The starting design was a 114-residue nanobody modelled against a SnoaL-like domain-containing protein from Gammaproteobacteria.

Target sequence: MTTSETTIRAYIDAYNAFDIGKMCSLMHDDILFENITGEAVNLRTSGLDEFRQTAEQGKVWFSERLQTIKRIEDAGSHNVVEISYTAIVAVDLPNGLKKGDDLSLEGVSHFYITDGKISILRDFS

Starting nanobody sequence: QVQLVESGGGLVQAGGSLRLSCAASGSISIFYPYGWYRQAPGKQRELVAAIIGVKFIKYADSVKGRFTLSRDNAKNTVYLQMNSLKPEDTAVYYCNVYDEEDYWGQGTQVTVSS

Co-folded model of the target and the binder:
């Protein structure tokens, strides 16, 4: 297992544990995070403060969450990680989702790792 | 106090595109669940698109592949890009933010002519 794979797996484990502090410890101070759906960037954060704020809010809406790594591919400049996502809704929402509803999606994450820390993370779905 | 300001509605020919915007003001974060809903005359308000957390976006089946939800944190604004519009998309479109309470915009009219 490469050093990059070790970092990626540690990040995913921290995500699954709702451990925002550990997620941030694996990132550079000037981390760029983007969430992309289709062709649209629907969320961008710059730096750890913005990333932490976003990650902490995600804990409010889900009682369980799980990213499962399906494949890691070294693309040279970054790693391409195929991921299955699941989550359980924590509260009733006005959009029709109910507490206990399960959500799932398939996606790909691009991890750019510099000096053993994540410098860019792009989540595609 | 949270206020939602909607814009971007109008009259468009079938097959056309519109982009709706919902700007939130006050101390609310756009990281809370956002959604777009619509109501056609004589019908109940129905979900169009909503985002929960960072990555889970739900679209109504009738708009999947044609509508795209996005947001801009710096402007505290969410967008609904509506492509390949059809006459049945004609409705008043409402923005909603859930922050322990429901906050709704005033609505913006979208009219798609055949």
């Amino acid at each position: 297992m490469t050093t990059s794979e070790t970092t990626i797996r540690a990040y995913i484990d921290a995500y699954n544990a709702f451990d925002i502090g550990k997620m941030c410890s694996l990132m550079h101070d000037d981390i760029l995070f983007e969430n992309i759906t289709g062709e649209a960037v629907n969320l961008r954060t710059s730096g750890l403060d913005e990333f932490r704020q976003t990650a902490e809010q995600g804990k409010v809406w889900f009682s369980e969450r799980l990213q499962t790594i399906k494949r890691i591919e070294d693309a040279g400049s970054h790693n391409v990680v195929e991921i299955s996502y699941t989550a359980i809704v924590a509260v009733d929402l006005p959009n029709g989702l109910k507490k206990g509803d399960d959500l799932s999606l398939e996606g790909v994450s691009h991890f750019y790792i510099t000096d053993g820390k994540i410098s860019i993370l792009r989540d595609f779905s | 106090q949270v206020q939602l300001v909607e814009s971007g509605g109008g009259l468009v020919q079938a097959g056309g595109s519109l982009r709706l915007s919902c700007a939130a003001s006050g101390s609310i974060s756009i990281f809370y669940p956002y959604g777009w809903y619509r109501q056609a005359p004589g019908k109940q308000r129905e979900l169009v698109a909503a985002i929960i957390g960072v990555k889970f976006i739900k679209y109504a089946d009738s708009v999947k592949g044609r509508f795209t939800l996005s947001r801009d944190n710096a402007k505290n604004t969410v967008y609904l890009q509506m492509n390949s519009l059809k006459p049945e998309d004609t409705a008043v479109y409402y923005c909603n933010v859930y922050d322990e309470e429901d906050y709704w915009g005033q609505g913006t009219q979208v009219t798609v002519s055949s």

Residues are numbered sequentially along each chain, not by an antibody scheme. The binder's CDR2 lay against the target's strands, with Val54 on target Phe33, Asn35 and Leu43, and Lys55 forming a salt bridge to target Asp123. CDR1 met the helix bearing target Trp61, while CDR3 and framework Tyr37 met the target's Leu93–Asn95 loop. All structures and outcomes described here were computed, not measured.

Step 1 changed lysine 58 to isoleucine and tyrosine 98 to phenylalanine, and the model expected improved binding. Lys58 had lacked a steady partner, whereas Ile58 packed against target Leu97. Phe98 kept the tyrosine's contacts with target Trp61, Leu93 and Pro94. Both edits plausibly suited this nonpolar surface, and both were carried forward.

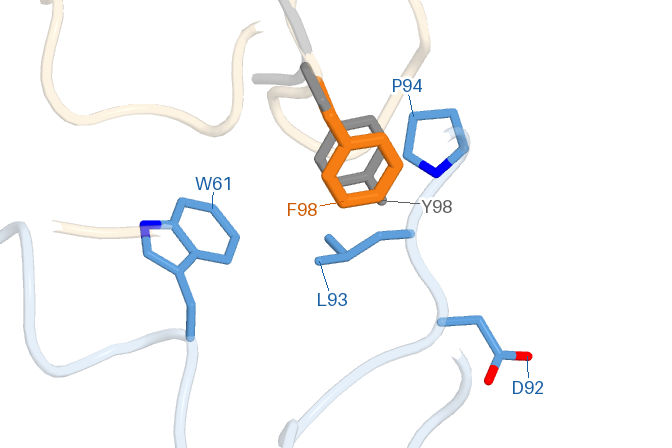
Tyrosine 98 to phenylalanine beside target Trp61, Leu93 and Pro94, with the old side chain gray, the new one orange and target residues blue. Each close-up shows one of several predicted models, with close polar atoms joined by dashes; the text counts only contacts that most of the models share.

Relative to the best design so far, isoleucine 30 to glycine with isoleucine 52 to phenylalanine made a far poorer predicted binder. Position 30 only grazed the target in either form. Phe52 kept target Phe62 and Leu93 but exchanged Leu97 for Trp61. The ring may have been too bulky, although glycine could also have loosened CDR1.

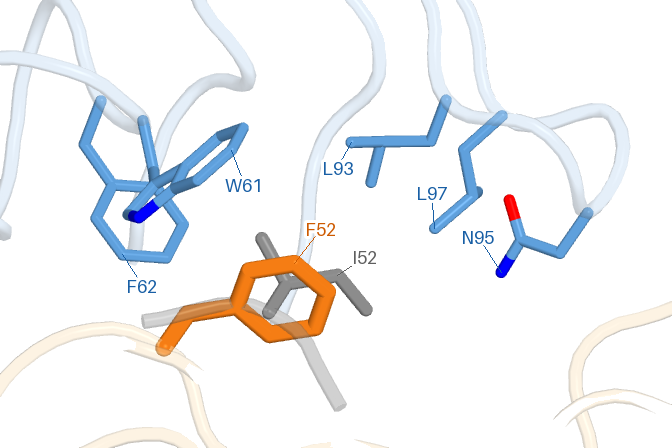
Isoleucine 52 to phenylalanine among target Trp61, Phe62, Leu93 and Leu97.

In step 3, isoleucine 57 to serine was expected to weaken the complex. Ile57 had rested on target Thr37, but the small, polar serine found no steady contact, and binder Arg71 lost its hydrogen bonds to target Asn42. The larger side chain probably helped seat this edge of the interface.

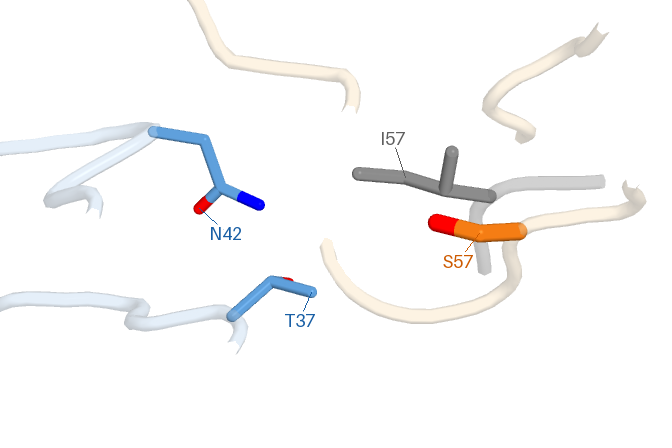
Isoleucine 57 to serine near target Thr37 and Asn42.

Compared with the best design so far, the isoleucine 52 to leucine variant ranked far lower for predicted binding. Ile52 had fitted against target Phe62, Leu93 and Leu97, but its isomer could not be placed reliably. Shape, and perhaps branching next to the backbone, appeared to matter beyond hydrophobicity.

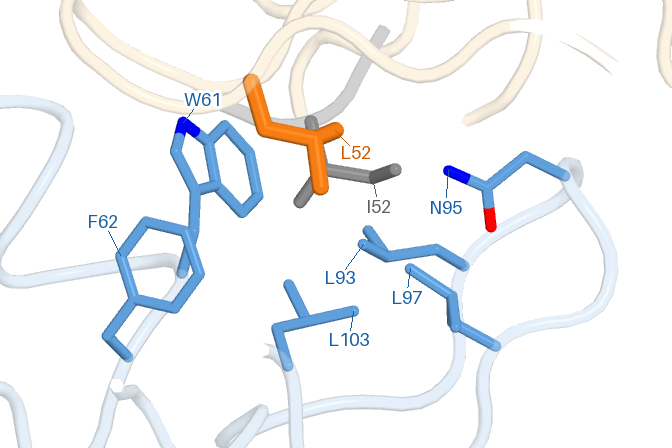
Isoleucine 52 to leucine near target Phe62, Leu93 and Leu97.

Given proline 33 to isoleucine and phenylalanine 56 to methionine, the model expected greatly diminished binding. Pro33 had touched target Trp61 and Leu93, and Phe56 had filled a patch including target Phe62, Ala87, Leu103 and Leu105. The variant had no dependable pose. Flexible methionine may have replaced the flat ring poorly, but neither edit was tested alone.

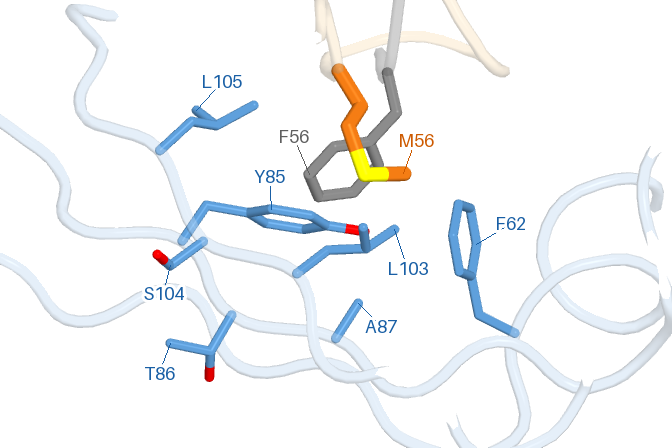
Phenylalanine 56 to methionine among target Phe62, Ala87, Leu103 and Leu105.

Step 6, phenylalanine 31 to valine with lysine 55 to proline, produced a poorer predicted binder. Val31 stayed on target Thr54 and Gln57 but lost Leu43 and a backbone hydrogen bond to Trp61. Pro55 touched target Tyr85 and Leu105 but could not form the salt bridge to Asp123, and binder Val54 lost its backbone hydrogen bond to target Asn35. Either edit could have been responsible.

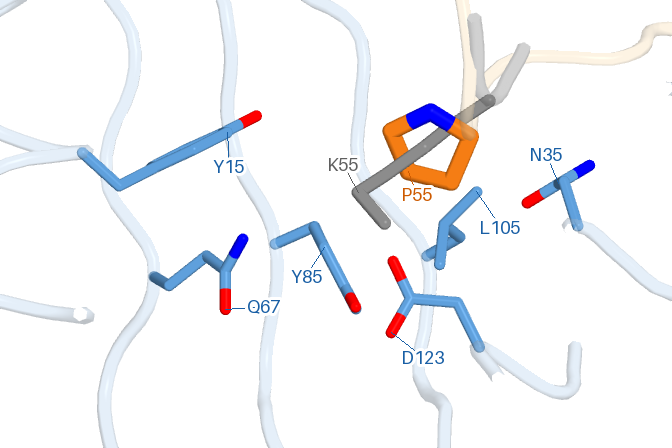
Lysine 55 to proline near target Tyr85, Leu105 and Asp123.

Serine 29 to leucine, with phenylalanine 98 back to tyrosine, was expected to weaken the complex greatly. Ser29 had hydrogen-bonded to target Gln57, whereas Leu29 had no steady partner. Tyr98 kept the same three target contacts as the phenylalanine. The lost bond and a hydroxyl restored to nonpolar surroundings were both possible costs.

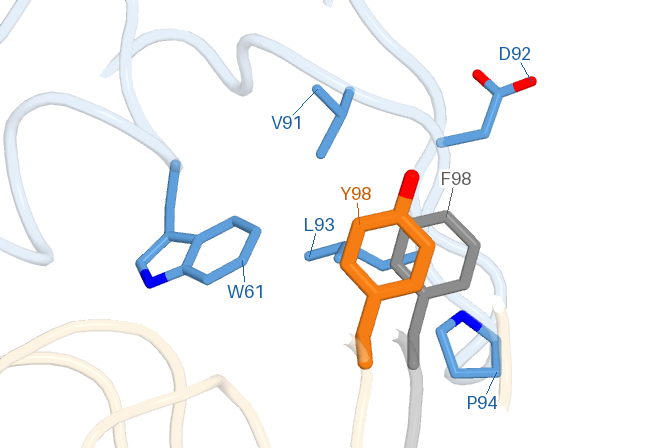
Phenylalanine 98 to tyrosine beside target Trp61, Leu93 and Pro94.

Against the best design so far, still that of step 1, serine 29 to arginine with proline 33 to threonine ranked lower for predicted binding. Arg29 also gave up the bond to target Gln57, and Thr33 kept target Trp61 but not Leu93. CDR1 rearranged, with Tyr32 replacing Phe31 on target Thr54 and Gln57. Losing the serine or adding a polar group beside target Trp61 may have hurt.

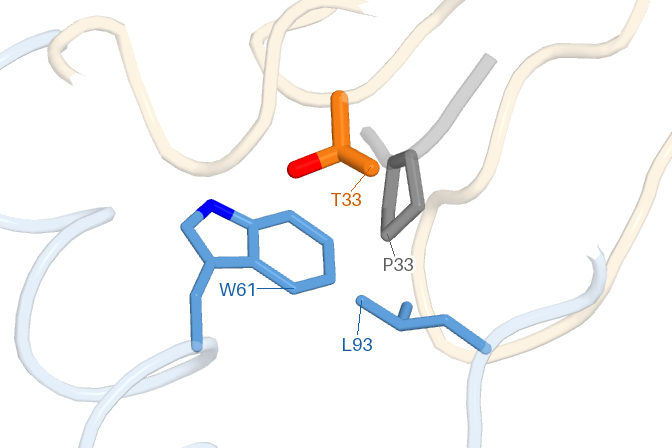
Proline 33 to threonine beside target Trp61 and Leu93.

With proline 33 to valine and aspartate 102 to leucine in step 9, the model expected improved binding. Val33 kept only target Trp61, and binder Tyr32 again replaced Phe31 on the helix, now hydrogen-bonding to target Thr54. That rearrangement alone therefore seemed unlikely to explain step 8. Leu102 touched target Pro94 as the aspartate had, but offered a nonpolar surface that plausibly suited the ring better. Both edits were kept.

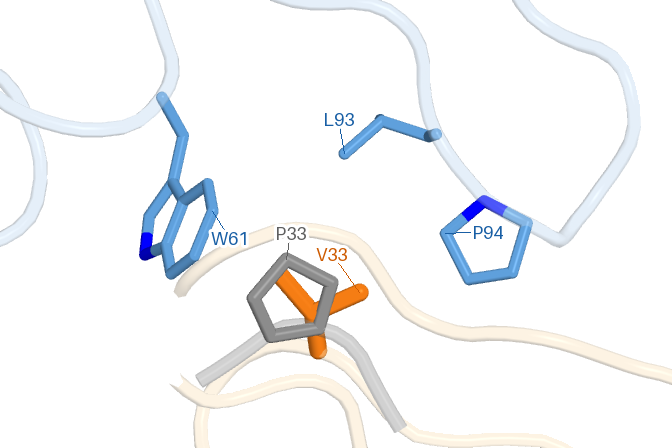
Proline 33 to valine near target Trp61, Leu93 and Pro94.

Lysine 55 to tyrosine made a far poorer predicted binder than this new best design. Tyr55 packed against target Tyr15, Tyr85 and Asp123 and hydrogen-bonded to the aspartate, but the salt bridge was gone. Added packing and a neutral bond apparently could not replace a positive charge.

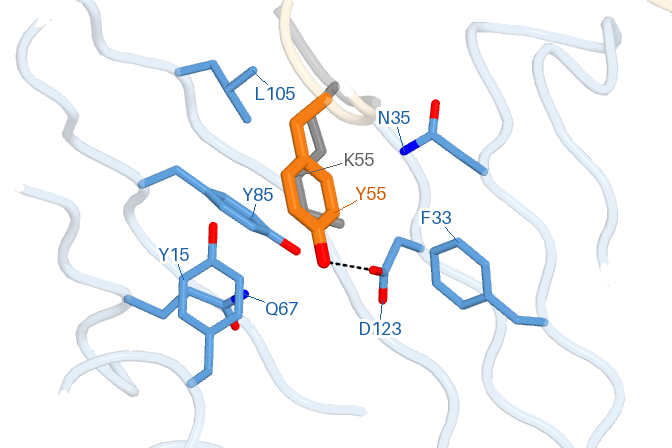
Lysine 55 to tyrosine among target Tyr15, Tyr85 and Asp123.

In step 11, valine 54 to leucine was expected to weaken the complex greatly. Val54 had nestled against target Phe33, Asn35 and Leu43, with its backbone bonded to Asn35. The leucine variant could not be positioned with confidence, suggesting little room for a longer side chain.

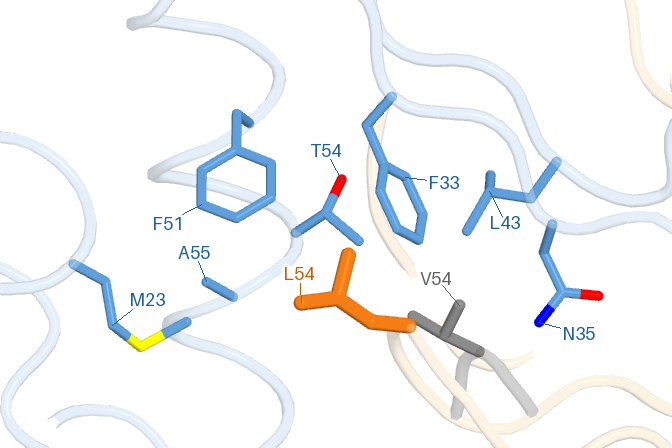
Valine 54 to leucine among target Phe33, Asn35 and Leu43.

Tyrosine 32 to threonine with phenylalanine 98 to isoleucine ranked far below the best design so far for predicted binding. Thr32 exchanged the tyrosine's contacts with target Thr54, Gln57 and Trp61 for a backbone hydrogen bond to Gln57. Ile98 kept target Trp61 and Pro94 but lost Leu93. An aromatic ring may have spanned that patch better, although the two effects were not separated.

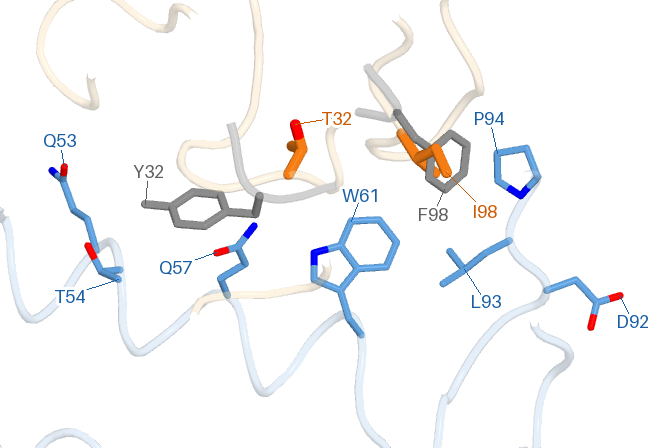
Phenylalanine 98 to isoleucine and tyrosine 32 to threonine near target Thr54, Gln57, Trp61, Leu93 and Pro94.

Given tyrosine 32 to glutamine and leucine 102 to tyrosine, the model expected diminished binding. Gln32 retained only target Trp61, while Tyr102 remained on target Pro94. Elsewhere, binder Ile52 lost target Leu97 and binder Ile57 moved from target Thr37 to Asn42. The cost may have come from this shifted seating, which could not be assigned to either edit.

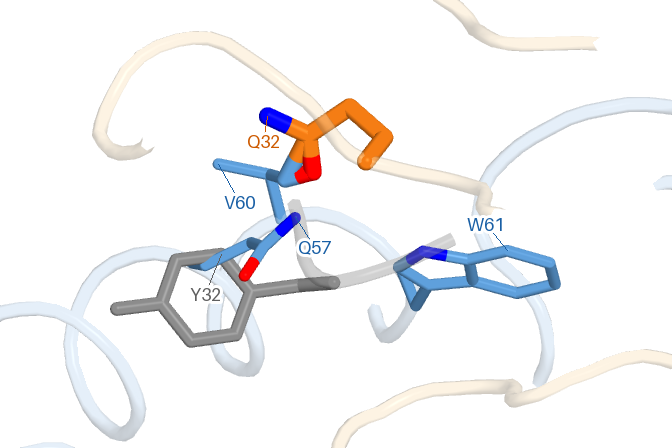
Tyrosine 32 to glutamine near target Gln57 and Trp61, with the old binder laid onto the new pose.

Step 14, isoleucine 52 to aspartate with glycine 53 to phenylalanine, gave a far poorer predicted binder. No trustworthy pose emerged. Aspartate would have put a charge against target Phe62, Leu93 and Leu97, and phenylalanine would have added bulk where Gly53 had just brushed target Trp61. Either could have disrupted the fit.

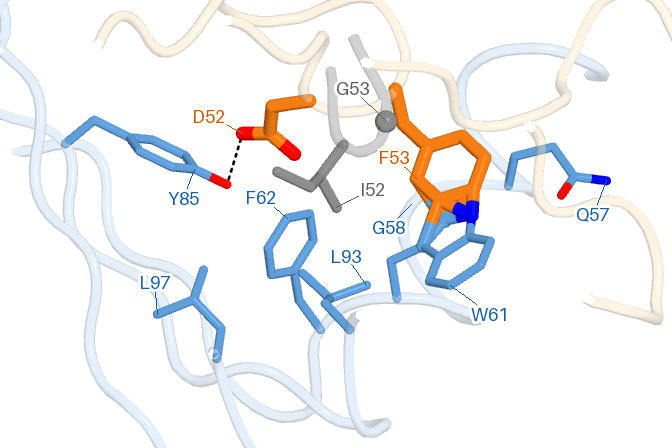
Isoleucine 52 to aspartate and glycine 53 to phenylalanine near target Trp61, Phe62, Leu93 and Leu97.

Alanine 50 to proline with phenylalanine 98 to arginine was expected to weaken the complex greatly. Ala50 had touched target Asn95, and Phe98 had covered target Trp61, Leu93 and Pro94, but the variant's placement was uncertain. Proline may have distorted the binder's strand, and arginine would have brought charge to a nonpolar patch.

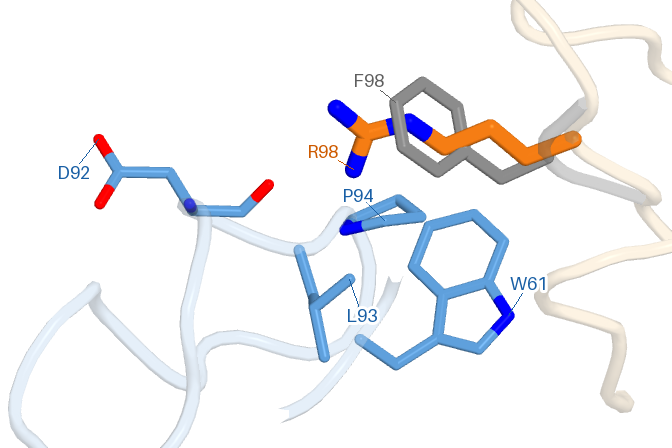
Phenylalanine 98 to arginine near target Trp61, Leu93 and Pro94, with the variant laid onto the earlier design's pose.

Compared with the step 9 design, isoleucine 28 to asparagine with phenylalanine 31 to leucine ranked higher for predicted binding. Position 28 had no steady contact before or after. Phe31 had by then left the target, whereas Leu31 packed on target Thr54 and Gln57 and formed a backbone hydrogen bond to Trp61. Leucine may have fitted the helix more easily, though it was not tested alone. Both edits were retained.

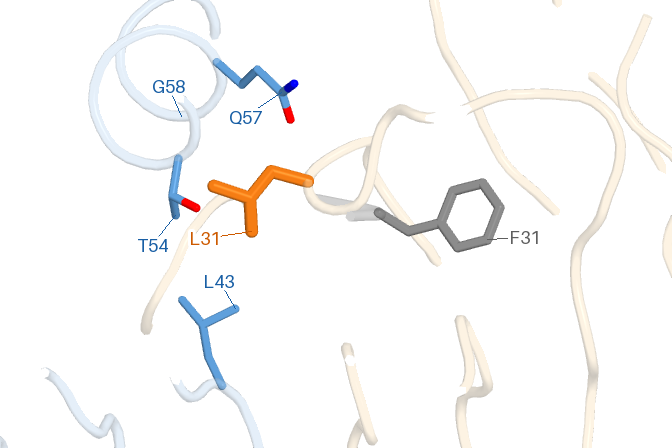
Phenylalanine 31 to leucine beside target Leu43, Thr54, Gln57 and Gly58.

Given tyrosine 32 to glycine in step 17, the model expected improved binding. With Leu31 on the helix, Tyr32 had only skimmed target Trp61, and Gly32 did the same, so the contacts did not explain the gain. Glycine may have let CDR1 settle more comfortably. The edit was kept.

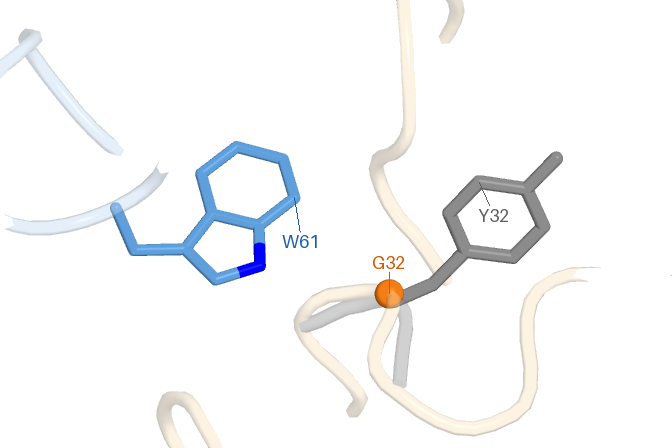
Tyrosine 32 to glycine beside target Trp61.

The step 17 design was the best overall, with a confidently modelled interface and far better predicted binding than the start. It carried Asn28, Leu31, Gly32, Val33, Ile58, Phe98 and Leu102.

Final nanobody sequence: QVQLVESGGGLVQAGGSLRLSCAASGSNSILGVYGWYRQAPGKQRELVAAIIGVKFIIYADSVKGRFTLSRDNAKNTVYLQMNSLKPEDTAVYYCNVFDEELYWGQGTQVTVSS

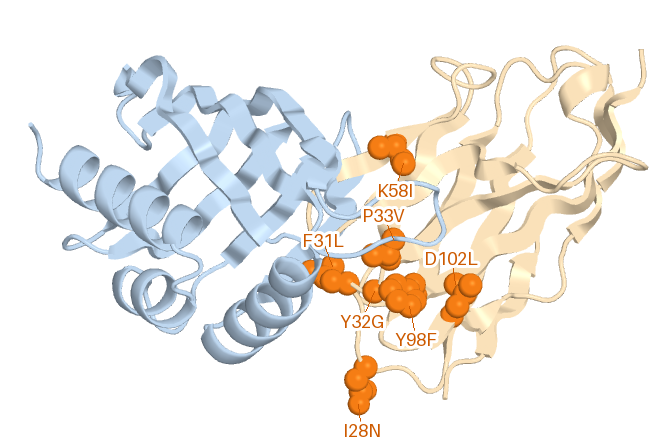
The final complex, with the target pale blue, the binder pale orange and side chains that differ from the start as orange spheres.

The predictions favored a closely fitted CDR2: isoleucine at binder position 52 against target Phe62, Leu93 and Leu97, compact valine at 54, positively charged lysine at 55 for target Asp123, and isoleucine at 57 on target Thr37. Each resisted a single edit, even a conservative leucine at 52 or 54. Binder Phe56 filled a broad hydrophobic patch, while framework Tyr37, Arg71 and Asn73 supplied hydrogen bonds to the target's backbone.

Around this core, the predictions favored glycine at binder position 32 once Leu31 lay on the helix. On the evidence of paired edits only, they also favored that leucine, and nonpolar Val33, Ile58, Phe98 and Leu102 against target Trp61 and the Leu93–Leu97 loop. They argued against reshaping the snug CDR2 side chains or removing the salt bridge and, less certainly, against replacing binder Ser29, introducing proline into CDR2 or placing charge on the target's hydrophobic patches.